# Antibody substitutions against a Brumimicrobium salinarum protein

The target is the secretion system C-terminal sorting domain-containing protein of Brumimicrobium salinarum.

Target sequence: MYPNPTNGNVAVNISLNEEVNGQLYITDMNGRVLKTAFDNQILRAGDSRHQLATESLSKGIYLVHLIVGGERHVKRLVKQ

Starting antibody Fv, numbered sequentially along each chain: VH: QVQLQQSGPELVRPGASVKMSCKASGYTFTSYLMHWVKQRPGQALEWIGMIIPDEIEATLNQKFRGKATLNVDKSSNTAYMQLSSLTSEDSAVYYCARESYGLDYWGQGTTLTVSS VL: DIQMTQSPASLSASVGETVTITCRASENILELLTWYQQKQGKSPQLLVYNANKLREGVPSRFSGSGSGTQFSLKINSLQPEDFGGYFCQHSRYFPFTFGGGTKLEVK

Predicted structure:
Amino acid sequence: MYPNPTNGNVAVNISLNEEVNGQLYITDMNGRVLKTAFDNQILRAGDSRHQLATESLSKGIYLVHLIVGGERHVKRLVKQ
Amino acid sequence: QVQLQQSGPELVRPGASVKMSCKASGYTFTSYLMHWVKQRPGQALEWIGMIIPDEIEATLNQKFRGKATLNVDKSSNTAYMQLSSLTSEDSAVYYCARESYGLDYWGQGTTLTVSS
Amino acid sequence: DIQMTQSPASLSASVGETVTITCRASENILELLTWYQQKQGKSPQLLVYNANKLREGVPSRFSGSGSGTQFSLKINSLQPEDFGGYFCQHSRYFPFTFGGGTKLEVK
Repeated sequence: MYPNPTNGNVAVNISLNEEVNGQLYITDMNGRVLKTAFDNQILRAGDSRHQLATESLSKGIYLVHLIVGGERHVKRLVKQ
Repeated sequence: QVQLQQSGPELVRPGASVKMSCKASGYTFTSYLMHWVKQRPGQALEWIGMIIPDEIEATLNQKFRGKATLNVDKSSNTAYMQLSSLTSEDSAVYYCARESYGLDYWGQGTTLTVSS
Repeated sequence: DIQMTQSPASLSASVGETVTITCRASENILELLTWYQQKQGKSPQLLVYNANKLREGVPSRFSGSGSGTQFSLKINSLQPEDFGGYFCQHSRYFPFTFGGGTKLEVK
């Protein structure tokens, strides 16, 4: 996930061995969903890059959730 | 082989605090989320929260805010949970569990008894 | 919070029977539902993830189905080792709540 900290768009790089269903969204630290990049979307095998627009987010700390094939990956995102 | 070894049983007085541990082995500790779960007899399991070990960032179920505090020590591959202001309602078995595809590995549980 | 309603709360069955346990979510959780087994005095063990994917090593007599808000765990041809507790958990949005559990007892 790059850049982090960010003041704008964030790129999420995904590498997959097989086609899977995926979700990508941003929450606050309490779990409130603030942005959804995609929800229940089929992601192809191979490498892909996905943009998250963060311009509308207040300065602070957020969580980026990526779920691929039922596997959850969570990273801290710092908005400046 | 993946193992989560939890600290031993605790018997404490109401109003006290307790800190329990969960030592991970057999996998890269910082690559997976760590969750904590409360189990009381005759009741549904309760999700306490999770921590991102690599970033030491925790998210708690609102029910446990002010009650539970989650932390990790990356150098020892150990997750910690502290419970404060204990009451009899806190008597339970507490599990740590790793998330990959769901909670795929669980510790053996730590039994907490808060005696009146 | 997303509530998980699990039924039945208890179930008696004989070896060789087929049983079905259900979970209903109060809102759409896609396929983000996991089934666990917990035998008395033991830690839970994951059986099925992502609604219908068997964990490696879980016998094929277990199967999960459903999406959205309605989910089922089916156990074909019960074996003696299958008696114990079962519960579901969703993982869509915090908090990741559990179903109330099902106690599967030998008749």

All structures and effects here are computed predictions, not experimental measurements.

## Heavy A58I, light E31D and light Y49R

Would this variant bind less well than the starting design?

Yes, far less well, by prediction. Light Glu31 hydrogen-bonds to target Asn21, while heavy Ala58 and light Tyr49 only graze target Met29 and Gly69, respectively. The variant has no reliable pose, and no single substitution can be blamed.

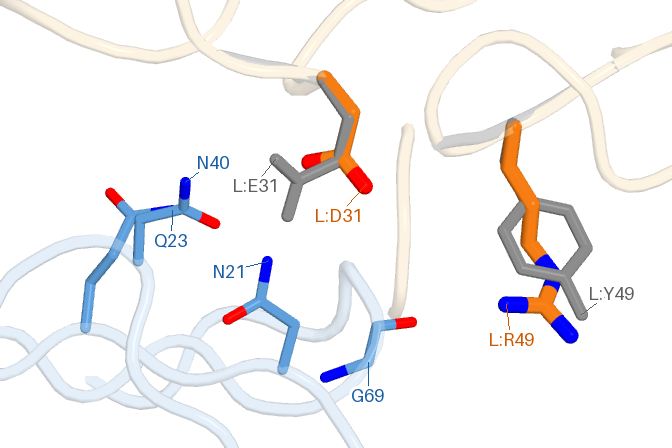
Light E31D and Y49R on the earlier pose, with old side chains gray, new ones orange and target Asn21, Gln23, Asn40 and Gly69 blue. The close-ups each come from a single predicted structure, whose polar contacts are dashed; the discussion ignores those that don't recur across predictions.

## Heavy L33M

Would I regret ordering heavy L33M?

Probably, as predicted binding worsens. Leu33 in CDR-H1 packs against target Arg72 and Val74. Methionine is also hydrophobic but more flexible, and may fit less snugly here, though its placement is uncertain.

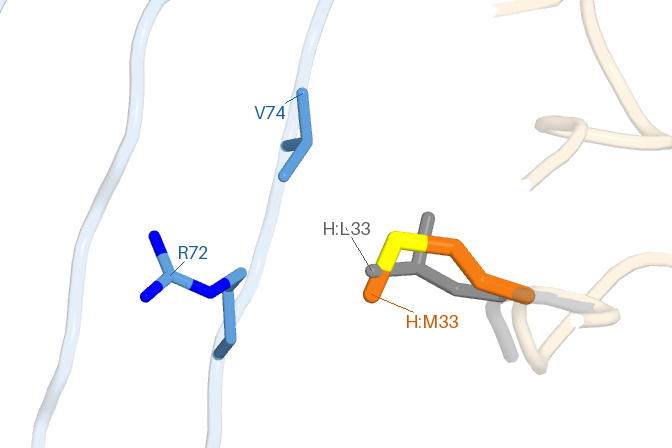
Heavy L33M with target Arg72 and Val74.

## Light L30K

Does light L30K compromise binding?

Yes, the prediction says it does. Leu30 in CDR-L1 rests against target Gln23 and Asn40. A long, charged side chain may suit this spot poorly, but no dependable pose shows why.

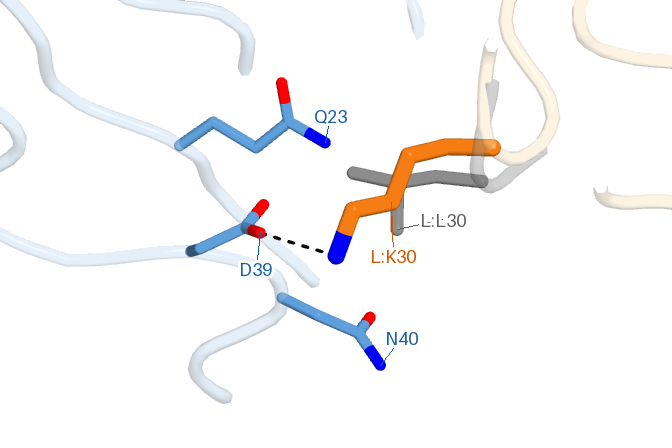
Light L30K with target Gln23, Asp39 and Asn40.

## Light R92Y

Would light R92Y hurt the antibody's grip?

Yes, it is expected to weaken it greatly. Arg92 in CDR-L3 forms a salt bridge with target Asp39 and a backbone hydrogen bond to target Tyr25. The variant's pose is unresolved, but neutral tyrosine cannot keep the salt bridge, a likely cause.

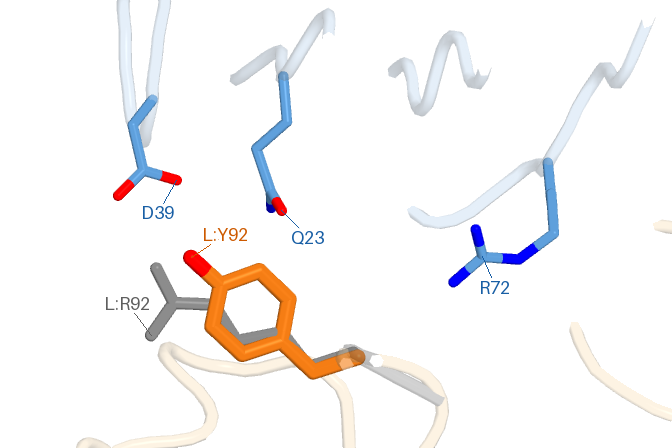
Light R92Y on the earlier pose, with target Gln23, Asp39 and Arg72.

## Heavy L33D

Can I order heavy L33D without worrying about losing binding?

No, predicted binding drops sharply, leaving no trustworthy pose. Aspartate might seem to suit target Arg72, but it probably sacrifices leucine's nonpolar packing against that residue and target Val74.

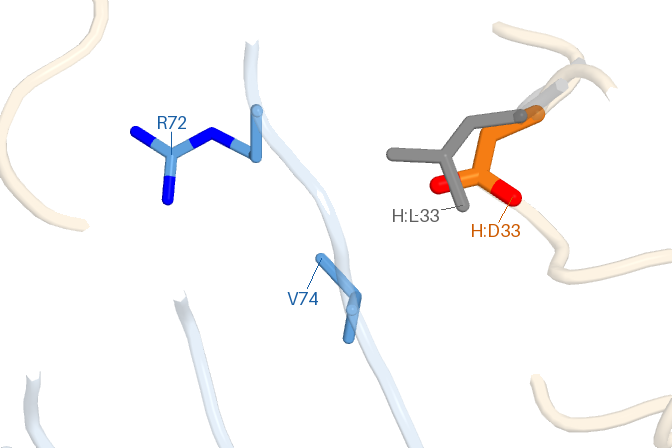
Heavy L33D with target Arg72 and Val74.

## Light L32Q

How does light L32Q affect affinity?

Predicted affinity falls steeply. Leu32 in CDR-L1 packs against target Ile67. Glutamine cannot be placed reliably, but its polar amide is presumably a poor partner for that hydrophobic side chain.

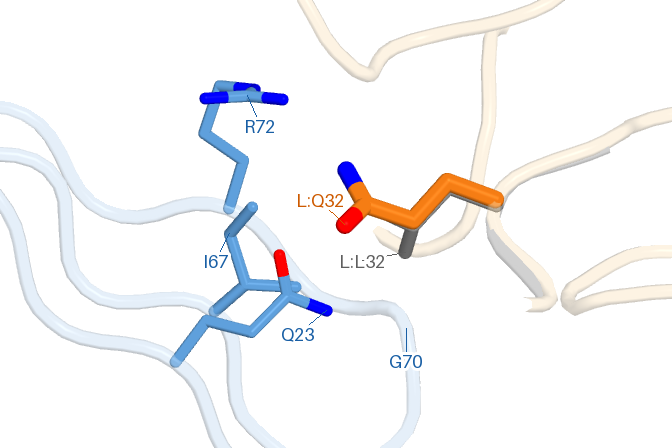
Light L32Q on the earlier pose, with target Gln23, Ile67, Gly70 and Arg72.

## Heavy S100A, light L30I and light F96G

Would this variant bind less well than the best design so far?

Yes, it is modelled as much weaker, with no clear pose. Alanine lacks the hydroxyl of heavy Ser100, which hydrogen-bonds to target Glu71. Isoleucine reshapes the side chain facing target Gln23 and Asn40, and glycine removes the ring lying against target Arg72. Any of these could contribute.

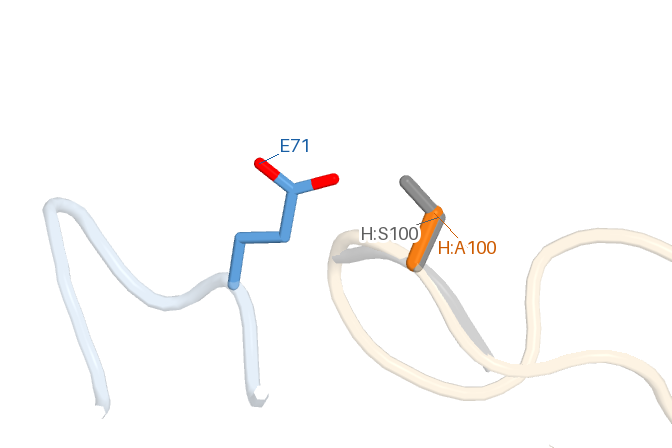
Heavy S100A on the earlier pose, with target Glu71.

## Heavy E99W

Is heavy E99W an order I would regret?

Probably, since computed binding gets worse. Glu99 in CDR-H3 packs against target Arg72 and forms a salt bridge with it. Tryptophan's position is uncertain, but added bulk seems a poor trade for that charge pair.

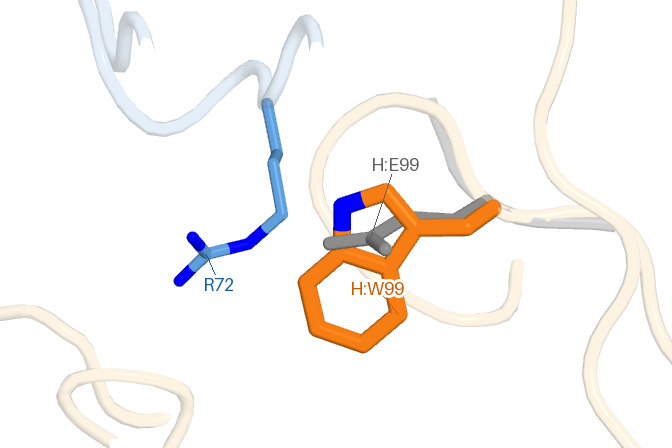
Heavy E99W on the earlier pose, with target Arg72.

## Light Y93R

Does light Y93R compromise binding?

Yes, according to the model, which finds no convincing pose. Tyr93 in CDR-L3 lies against target Tyr25 and Val33, a largely nonpolar patch that probably prefers a ring to a charge.

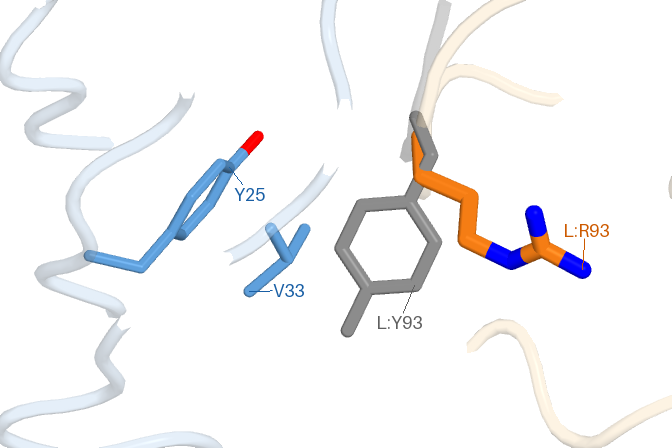
Light Y93R with target Tyr25 and Val33.

## Light E31P

Would light E31P weaken the antibody's hold?

No, it is predicted to strengthen it, and this becomes the best design so far. Proline gives up glutamate's hydrogen bond to target Asn21 and only brushes Asn21 and Asn40. Heavy Asp54 also loses its salt bridge with target Lys75. These contacts do not explain the gain, though proline may stiffen CDR-L1 in a useful shape.

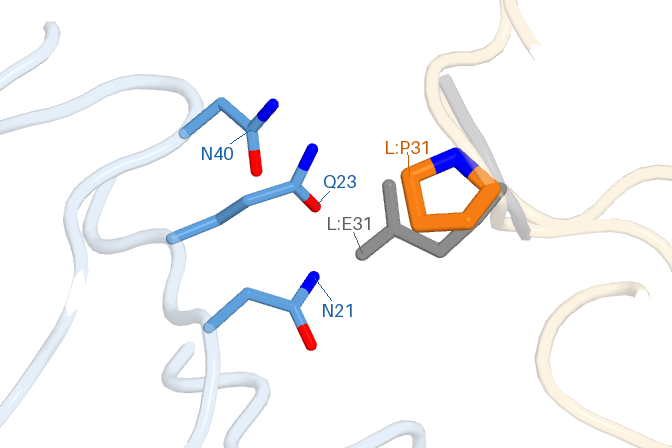
Light E31P with target Asn21, Gln23 and Asn40.

## Heavy S100P

Can I order heavy S100P without risking binding?

No, binding is expected to fall far below the E31P design's. There, Ser100 makes a backbone-to-backbone hydrogen bond with target Arg72. Proline lacks an amide hydrogen and restricts the backbone, so it may disrupt this pairing, though no firm pose confirms that.

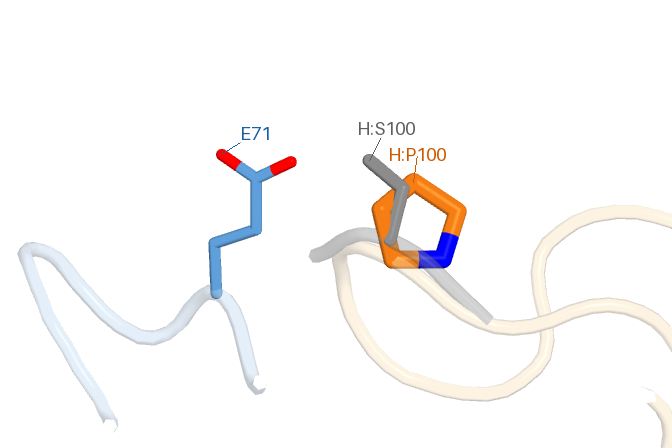
Heavy S100P with target Glu71.

## Heavy T59S

What does heavy T59S do to affinity?

Predicted affinity rises greatly, and Ser59 is carried forward with light Pro31. Serine keeps this CDR-H2 position's hydrogen bond to the backbone of target Met29 but loses threonine's packing against target Leu63.

Elsewhere, heavy Ile52, heavy Tyr101 and light Arg92 gain contacts with target Lys75, Gly70 and Arg72, respectively. Heavy Met50, light Leu32 and light Asn50 lose theirs with target Val74, Gln23 and Gly70. Removing a methyl group may let the interface settle better.

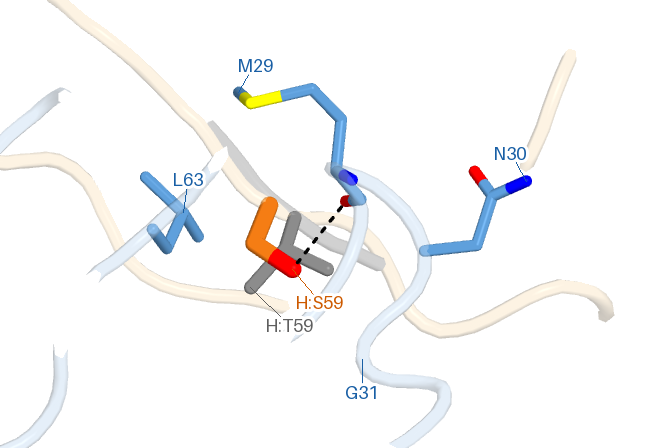
Heavy T59S with target Met29, Asn30, Gly31 and Leu63.

## Light Y49R

Would light Y49R alone bind less well than the best design so far?

No, it is predicted to bind about as well, and it is not kept. Either side chain at this framework position only skims target Gly69, which may explain the tolerance. Heavy Ser100 loses its hydrogen bond to target Glu71, and heavy Tyr101 its packing on target Gly70, at no evident net cost.

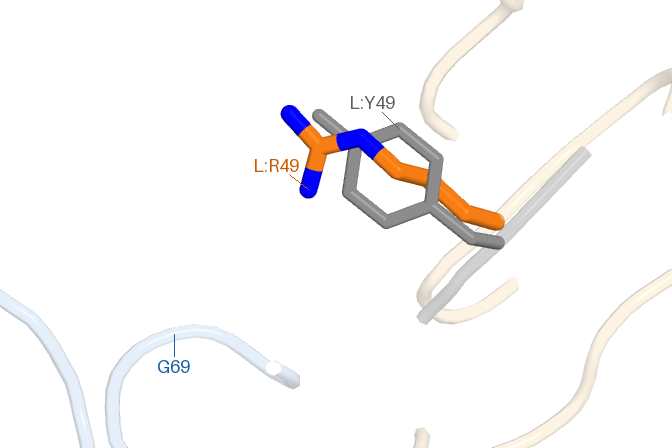
Light Y49R with target Gly69.

## Heavy E55Q

Would I regret ordering heavy E55Q?

Not really, as computed binding is about the same, and Glu55 stays. Glutamine loses the packing on target Lys75 but still packs against target Arg76 and hydrogen-bonds to its backbone. The negative charge at this CDR-H2 position appears dispensable.

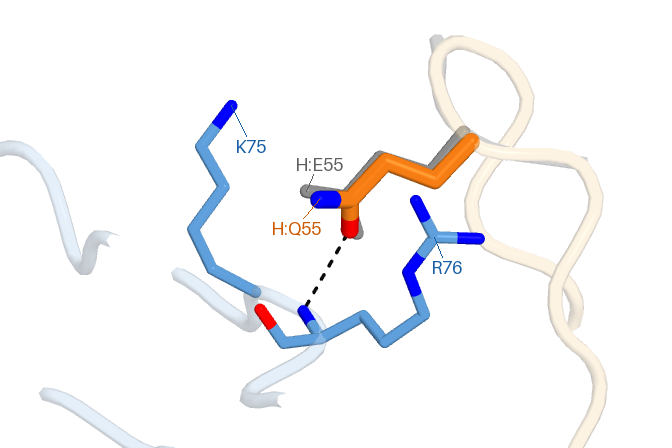
Heavy E55Q with target Lys75 and Arg76.

## Heavy L33M, heavy Y101A and light Y49N

Does this combination compromise binding?

No, it roughly matches the best design so far in the prediction, without replacing it. Heavy Met33 keeps leucine's contacts with target Arg72 and Val74, so methionine can fit in this setting. Heavy Ala101 loses most of tyrosine's packing on target Gly69, Gly70 and Glu71, and heavy Ser100 loses its hydrogen bond to Glu71. Light Asn49 hydrogen-bonds to the backbone of target Gly70, and light Asn50 packs there again. Gains and losses may cancel.

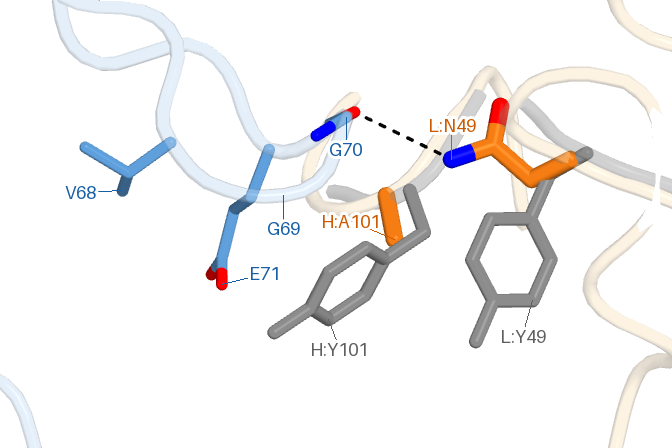
Heavy Y101A and light Y49N with target Val68, Gly69, Gly70 and Glu71.

## Heavy Y101L, light Y49W and light F96I

Would this variant hurt the antibody's grip?

Yes, severely, by prediction, and no credible pose emerges. Aliphatic side chains replace the rings of heavy Tyr101, against target Gly69 to Glu71, and light Phe96, against target Arg72. Tryptophan adds bulk near target Gly69. Both variants that replace light Phe96 fare badly, but neither isolates it.

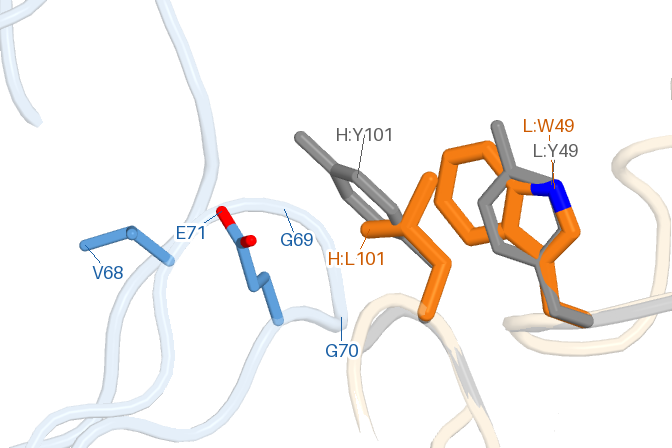
Heavy Y101L and light Y49W on the earlier pose, with target Val68, Gly69, Gly70 and Glu71.

## Heavy E57L, heavy S100R and light L30A

Can I order this variant without worrying about losing binding?

Yes, predicted binding improves, and all three substitutions are kept. Heavy Leu57 gives up glutamate's salt bridge with target Arg76 but still packs against it and nonpolar target Met29. Heavy Arg100 replaces serine's hydrogen bond to target Glu71 with a salt bridge and packing, and pairs backbones with target Arg72. Light Ala30 loses leucine's packing, just reaching target Asn40.

Light Leu32 and Asn50 regain target Gln23 and Gly70, while heavy Tyr101 loses target Gly69 and light Arg92 its backbone bond to target Arg72. The new charge pair plausibly helps, but no substitution can be credited individually.

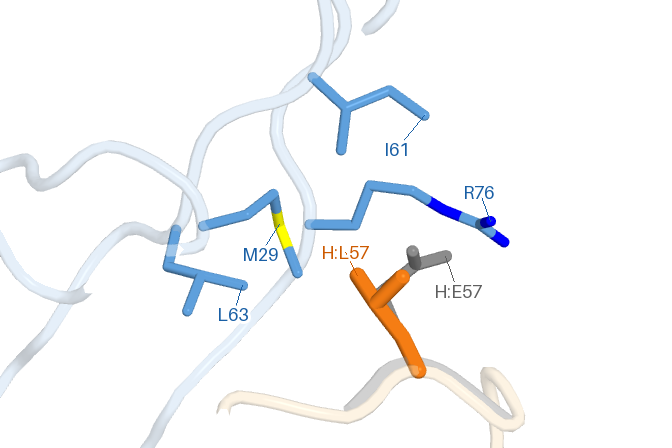
Heavy E57L with target Met29, Ile61, Leu63 and Arg76.

## What this target wants from a binder

The best design carries heavy E57L, T59S and S100R with light L30A and E31P. It is predicted to bind far better than the start, with a confidently modelled interface.

Its sequence is: VH: QVQLQQSGPELVRPGASVKMSCKASGYTFTSYLMHWVKQRPGQALEWIGMIIPDEILASLNQKFRGKATLNVDKSSNTAYMQLSSLTSEDSAVYYCARERYGLDYWGQGTTLTVSS VL: DIQMTQSPASLSASVGETVTITCRASENIAPLLTWYQQKQGKSPQLLVYNANKLREGVPSRFSGSGSGTQFSLKINSLQPEDFGGYFCQHSRYFPFTFGGGTKLEVK

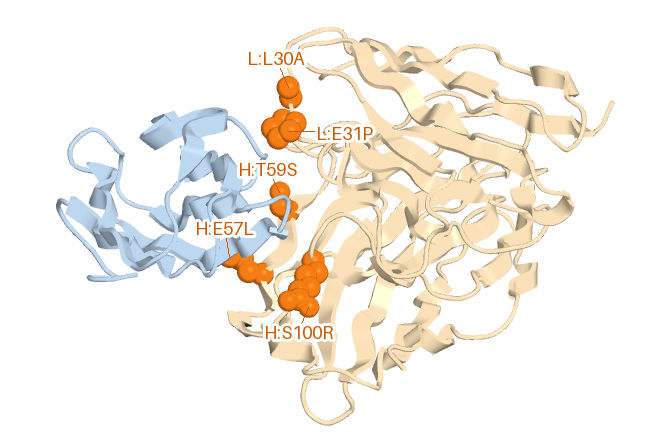
The final complex, with the target pale blue, the antibody pale orange and substituted side chains as orange spheres.

The predictions favor surrounding target Arg72 with acidic heavy Glu99, the rings of light Phe94 and Phe96, and backbone hydrogen bonds from heavy Arg100 and light Ser91. They also favor basic light Arg92 opposite target Asp39, and hydrophobic packing from heavy Leu33 on target Val74, light Leu32 on target Ile67, and light Tyr93 on target Tyr25 and Val33.

The clearest gains come from a small hydroxyl side chain at heavy 59 and proline at light 31. Arginine at heavy 100, leucine at heavy 57 and alanine at light 30 are supported only together. Heavy 55 tolerates a neutral amide, and light 49 tolerates arginine.

The predictions argue against charged or polar replacements at heavy 33, light 32 and light 93, lysine at light 30, proline at heavy 100, and aromatic rings in place of the salt bridges at heavy 99 and light 92.